# A nanobody against the strand and helices of HmoA

A methionine sat at the heart of this site, on a strand of the target where two binder loops met. The target was the heme-degrading monooxygenase HmoA from Streptosporangiales, and the binder was a nanobody. Every structure and outcome here was computed, and none came from a binding measurement.

The target sequence: MSVRMMLFSFVDPEREQEFEAAFSKVRERVATMPGHIRDELLRLEGVSGSYVLISEWEKREQFTEWLESPAHDSMTAEMRPYFVRPSEMRFYSLRVPSSRG

The starting nanobody: DVQLVESGGGLVNPGGSLRLSCAASGRTSDIYAMGWFRQAPGKEREFVVAILFHGYTMDAVSLEGRFTISRDNAKNTVYLQINSLRPEDTAVYYCASLVRRRLDLVKNPDYYDYWGQGTLVTVSS

Residues were numbered sequentially along each chain, without an antibody scheme. In the starting model, the binder's CDR2 paired backbone to backbone with target Ser87 and that methionine, Met89. CDR3 reached from Met89 across to the helical region around target Leu67, Glu68 and Asp73. Each design was built on the current lead, the best so far, and compared with it.

## CDR3 and CDR2 around target Leu67 and Met89

The first design combined R101K and L103F in CDR3. Binder Arg101 had hydrogen-bonded to the backbone of target Leu67, Glu68 and Ser69 and formed a salt bridge with Asp73. Binder Leu103 had nestled against target Thr64, Leu67, Met89 and Phe91. The result was a large predicted loss, with no reliable placement of the binder. Lysine keeps arginine's charge but lacks its broad array of hydrogen-bond donors, which may have mattered, though the two changes could not be separated.

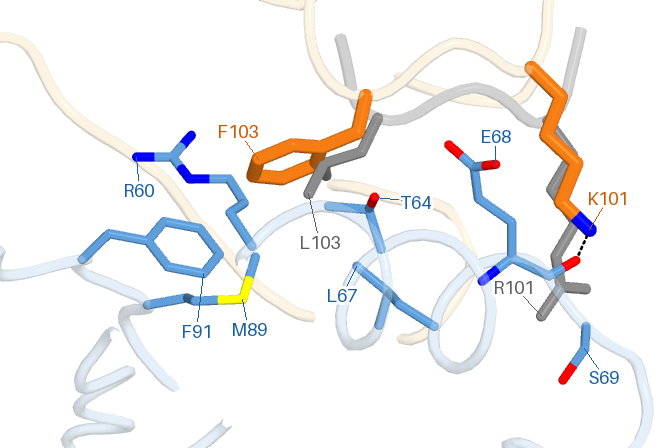
R101K and L103F, with old side chains in gray, new ones in orange, and target residues, including Leu67, Glu68 and Met89, in blue. Only one of the repeated predictions is pictured each time, with dashes for its possible hydrogen bonds; the text follows the consensus of the predictions, so the two can differ.

L103R, on its own, put a charged side chain where the leucine had met that same patch. It was predicted to bind far worse. No dependable pose emerged, plausibly because a charge is costly to bury among leucine, methionine and phenylalanine.

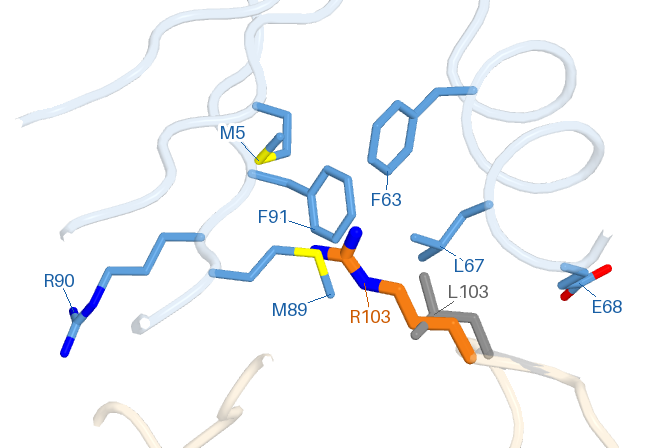
L103R laid onto the earlier design's pose, near target Leu67, Met89 and Phe91.

Over in CDR2 came L52G and F53H. Binder Leu52 had only grazed target Met89, while binder Phe53 had rested on target Asp73. The pair was expected to hurt badly, and the binding geometry became uncertain. Glycine may have loosened the loop, but no contacts were available to support that idea.

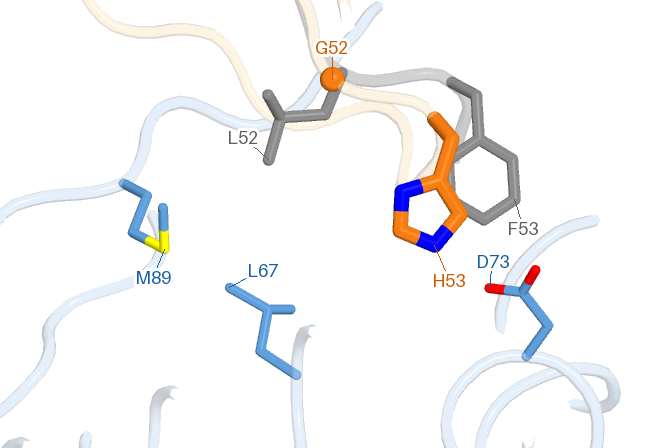
L52G and F53H, with target Leu67, Asp73 and Met89.

Another design, L52F with Y56V, enlarged that lightly engaged leucine and shortened binder Tyr56, which had touched target Leu7, Leu67 and Met89 and hydrogen-bonded to His72. These changes were predicted to destabilize the complex severely. The binder could not be placed with confidence; valine perhaps fell short of the surface that the ring had covered.

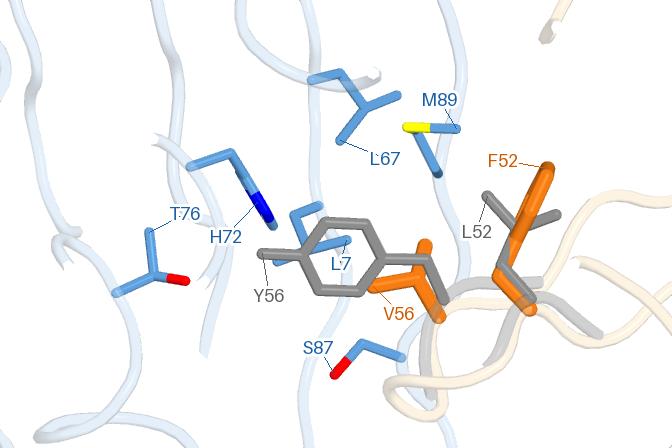
L52F and Y56V laid onto the earlier design's pose, near target Leu7, Leu67, His72 and Met89.

L103I merely moved a branch on the side chain lying against target Thr64, Leu67, Met89 and Phe91. This gave a predicted loss. Isoleucine kept the backbone hydrogen bond to target Glu68 and most of the packing, but no longer reached Phe91. Shape apparently mattered here as well as hydrophobicity.

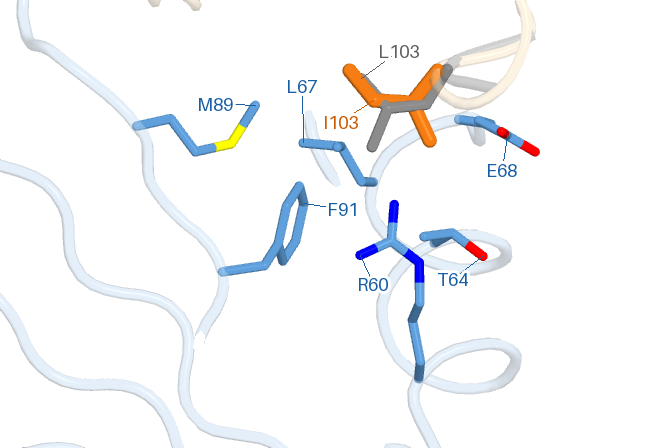
L103I among target Thr64, Leu67, Met89 and Phe91.

M58L and L103F altered two binder residues that had both leaned on target Met89, one from each loop. Together they were predicted to be highly damaging. With no trustworthy pose, the contacts offered no explanation, and neither change could be blamed alone.

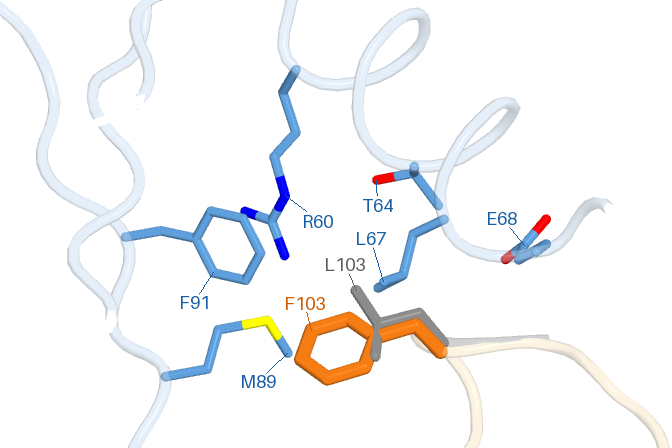
L103F laid onto the earlier design's pose, beside target Leu67, Met89 and Phe91.

## The polar rim from target Glu68 to Asp73

R102N replaced a binder arginine that had just brushed target Glu68. The design was predicted to bind worse. Asparagine made equally faint contact, but binder Arg101 lost its hydrogen bond to target Leu67 and its packing on Glu68, and binder Thr57 left target Pro86. New contacts, including a salt bridge from binder Asp104 to target Arg60, evidently did not compensate. The arginine may have helped position the loop beside the acidic Glu68.

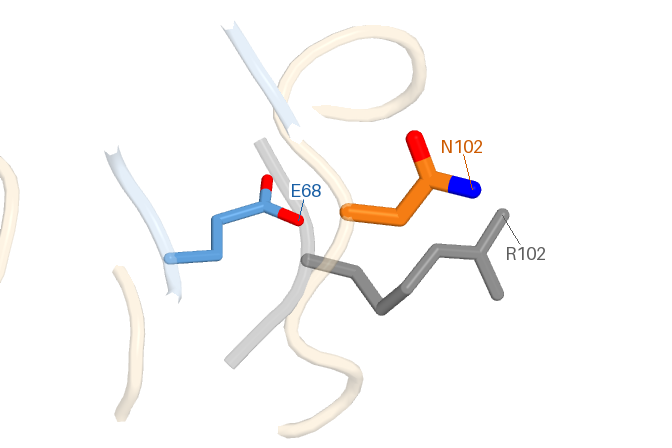
R102N beside target Glu68.

Next, L52I and R101H changed the binder leucine that skimmed target Met89 and the arginine that held the target's backbone and Asp73. A large predicted loss followed, without a credible pose. Histidine is shorter and mostly neutral, so it probably could not reproduce the arginine's bonds, although L52I may also have contributed.

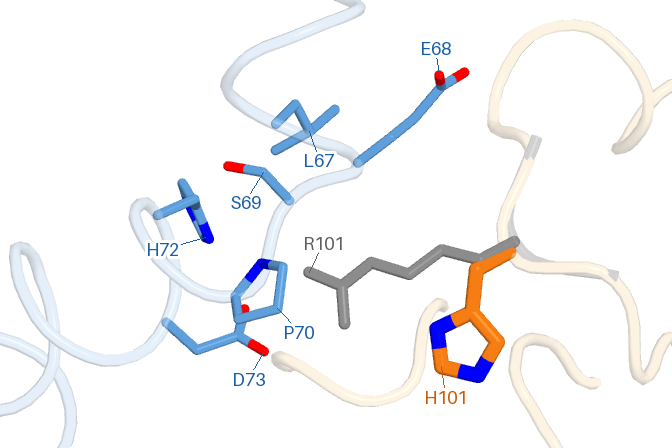
R101H laid onto the earlier design's pose, near target Leu67, Glu68, Ser69 and Asp73.

Y56F with R101K removed the binder hydroxyl near target His72 and again replaced the arginine bridging to target Asp73. Predicted binding was far worse, and the model settled on no clear arrangement. Both changes removed hydrogen-bonding capacity, so either might have been responsible. The starting nanobody was still the current lead.

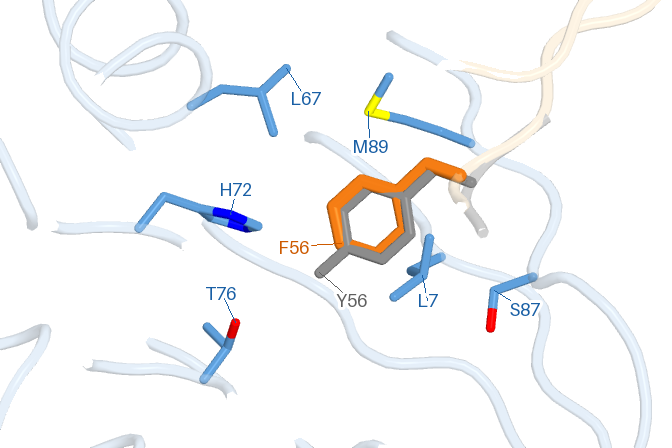
Y56F, with target Leu7, Leu67, His72 and Met89.

H54I exchanged a binder histidine resting on target His72 for a branched hydrocarbon. It was predicted to be advantageous, and this design became the current lead. Ile54 still lay against His72, while binder Tyr56 gave up both its packing and its hydrogen bond there. A nonpolar side chain may have suited the spot, but the contacts did not explain the gain.

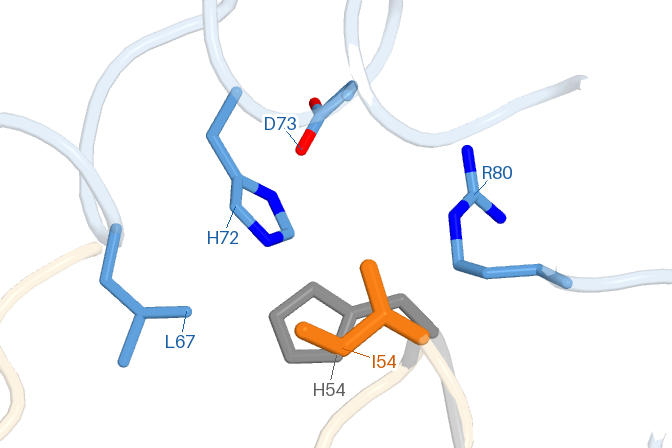
H54I near target Leu67, His72, Asp73 and Arg80.

## The stretch from target Pro86 to Phe91

With Ile54 carried forward, I51V and L103M were tried together. Binder Ile51 had touched target Pro86, and binder Leu103 had covered target Thr64, Leu67, Glu68, Met89 and Phe91. The pair was predicted to destabilize the complex greatly. Valine retained Pro86, whereas the new methionine lost target Met89. That gap was a plausible cause, though the smaller valine could have shared the blame.

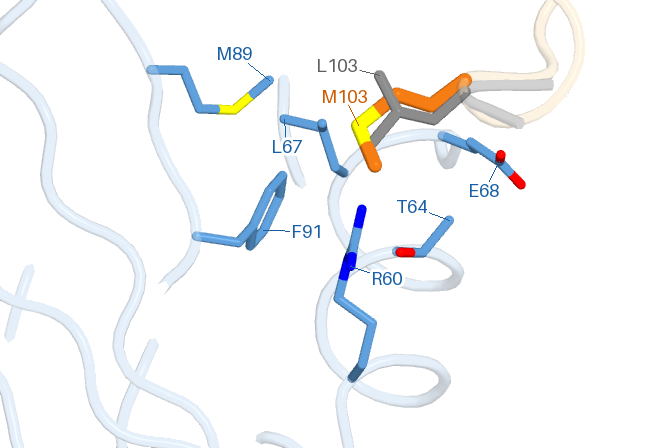
L103M among target Thr64, Leu67, Glu68, Met89 and Phe91.

T57F and D59F placed two aromatic rings in CDR2. Binder Thr57 had paired through its backbone with target Ser87 and Met89. Binder Asp59 had formed a salt bridge with target Arg90, but also sat near the like-charged Glu88. This was a predicted gain, and both changes entered the current lead.

Phe57 kept the backbone pairing and spread over target Pro86, Ser87 and Glu88. Phe59 found no lasting contact, and binder Phe53 eased away from target Asp73. Added packing, relief of charge repulsion, or both could have accounted for the result.

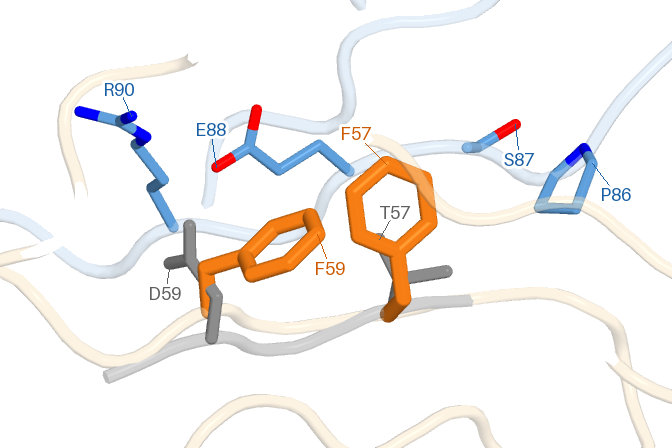
T57F and D59F along target Pro86, Ser87, Glu88 and Arg90.

Then came F53R with L103F. Binder Phe53 by now scarcely met target Asp73, while binder Leu103 still occupied its patch between target Thr64 and Phe91. The design was predicted to bind better and took over as the current lead.

Arg53 had no steady partner. Phe103 lay against target Leu67, Glu68, Met89 and Phe91, and CDR2 shifted its contacts. Binder Leu52 gained target Leu67, binder Tyr56 traded target Leu67 for Arg80, and binder Met58 moved from target Met89 to Phe91. Since L103F had appeared earlier in two large predicted losses, its effect may have depended on its neighbours, and it could not be credited alone.

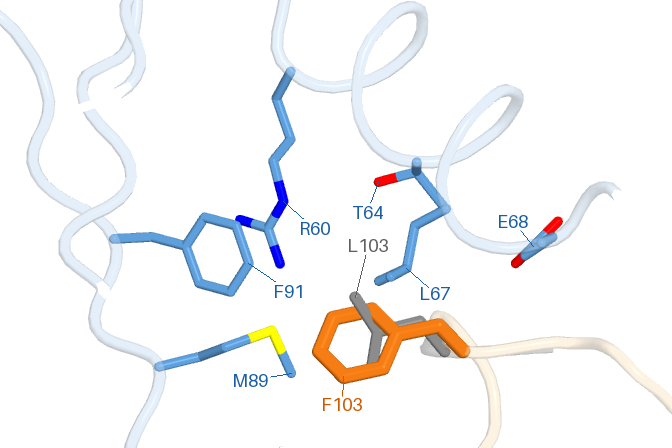
L103F, with target Thr64, Leu67, Glu68, Met89 and Phe91.

## CDR2 between target Arg80 and the strand

I54K introduced a charge at a binder position that now rested against target Arg80. It was expected to hurt. Lysine did form a salt bridge with target Asp73 and hydrogen bonds to His72 and the Leu67 backbone. However, binder Tyr56 left target Arg80 for Leu67 and His72, and binder Asp104 lost its backbone hydrogen bond to target Glu68. The new polar bonds perhaps could not repay those shifts and the cost of stripping water from lysine.

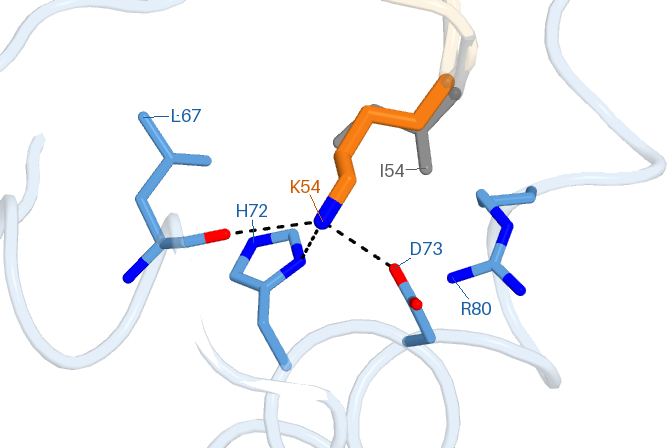
I54K near target Leu67, His72, Asp73 and Arg80.

F57M put a flexible chain in place of the binder ring covering target Pro86, Ser87 and Glu88. The outcome was a predicted loss. Methionine kept the same partners and backbone pairing, although binder Met58 lost target Phe91. A flat, rigid ring probably fitted the strand more snugly.

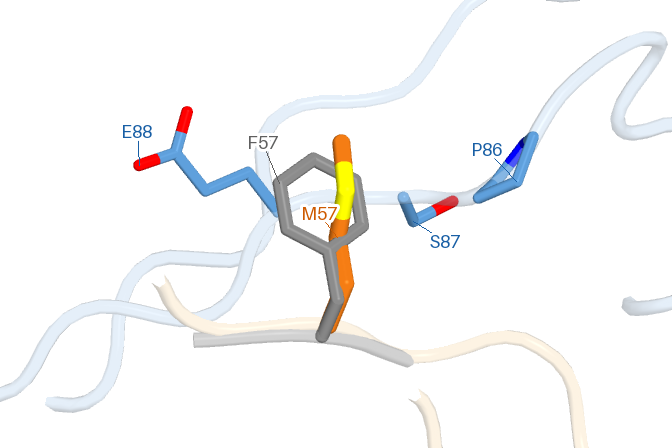
F57M against target Pro86, Ser87 and Glu88.

Y56F and F57T changed adjacent binder rings. Tyr56 had contacted target Leu7, Arg80, Phe83 and Met89, and Phe57 had covered the strand. This combination was predicted to be damaging. Phe56 no longer reached target Phe83, and Thr57 kept the backbone pairing but lost the ring's packing. An added hydrogen bond to target Ser87 and a contact from binder Phe59 to target Glu88 apparently fell short of replacing that coverage.

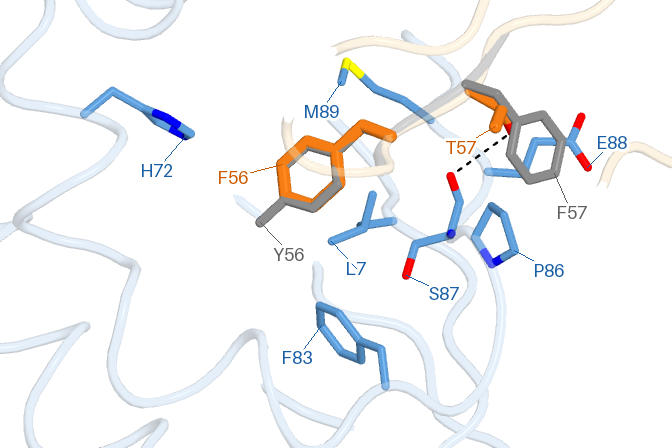
Y56F and F57T, with target Leu7, Phe83, Pro86, Ser87 and Met89.

## CDR3 against the helices

R101F and F103L were made on the same current lead. Binder Arg101 had bonded to target Asp73 and the backbone of Glu68 and Ser69, while binder Phe103 had covered target Leu67, Glu68, Met89 and Phe91. The design was predicted to bind worse. Phe101 only skimmed target Glu68, and Leu103 gained target Thr64 but lost Met89. Several CDR2 contacts also reverted. Losing the arginine's polar bonds seemed a likely cause, though it was not isolated.

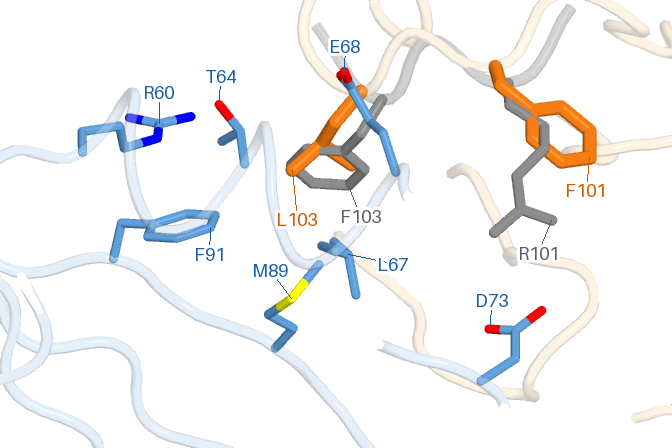
R101F and F103L near target Leu67, Glu68, Asp73, Met89 and Phe91.

## The whole interface

The best design overall was the one formed by adding F53R and L103F to H54I, T57F and D59F. It was predicted to bind far better than the starting nanobody, with a confidently modelled interface.

Its sequence: DVQLVESGGGLVNPGGSLRLSCAASGRTSDIYAMGWFRQAPGKEREFVVAILRIGYFMFAVSLEGRFTISRDNAKNTVYLQINSLRPEDTAVYYCASLVRRRFDLVKNPDYYDYWGQGTLVTVSS

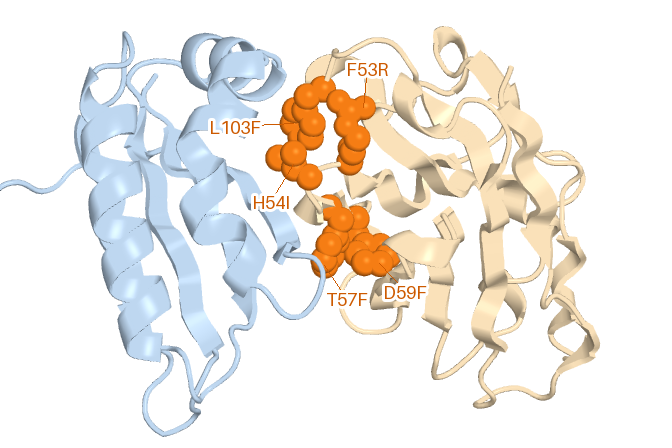
The final complex, with the target in pale blue, the binder in pale orange, and side chains that differ from the start as orange spheres.

So what did this target want from a binder? Along the strand, the predictions favored backbone pairing from binder positions 55 and 57 to target Ser87 and Met89, with an aromatic ring at 57. They preferred isoleucine to histidine or lysine at binder position 54. Binder Tyr56 stayed against target Leu7, Arg80, Phe83 and Met89, although it was never changed alone. Binder Arg53 and Phe59 made no steady contacts, so their own value remained uncertain.

In CDR3, the predictions favored arginine at 101 for the target's backbone and Asp73, again on the evidence of paired changes, and arginine at 102, which ended in a salt bridge with target Glu68. Binder position 103 called for a hydrophobic side chain reaching both target Met89 and Phe91, either leucine or phenylalanine according to its surroundings. The predictions argued against a charge or a branch next to the backbone at 103, against giving up the ring at 57, and against assuming that an extra salt bridge would improve a design.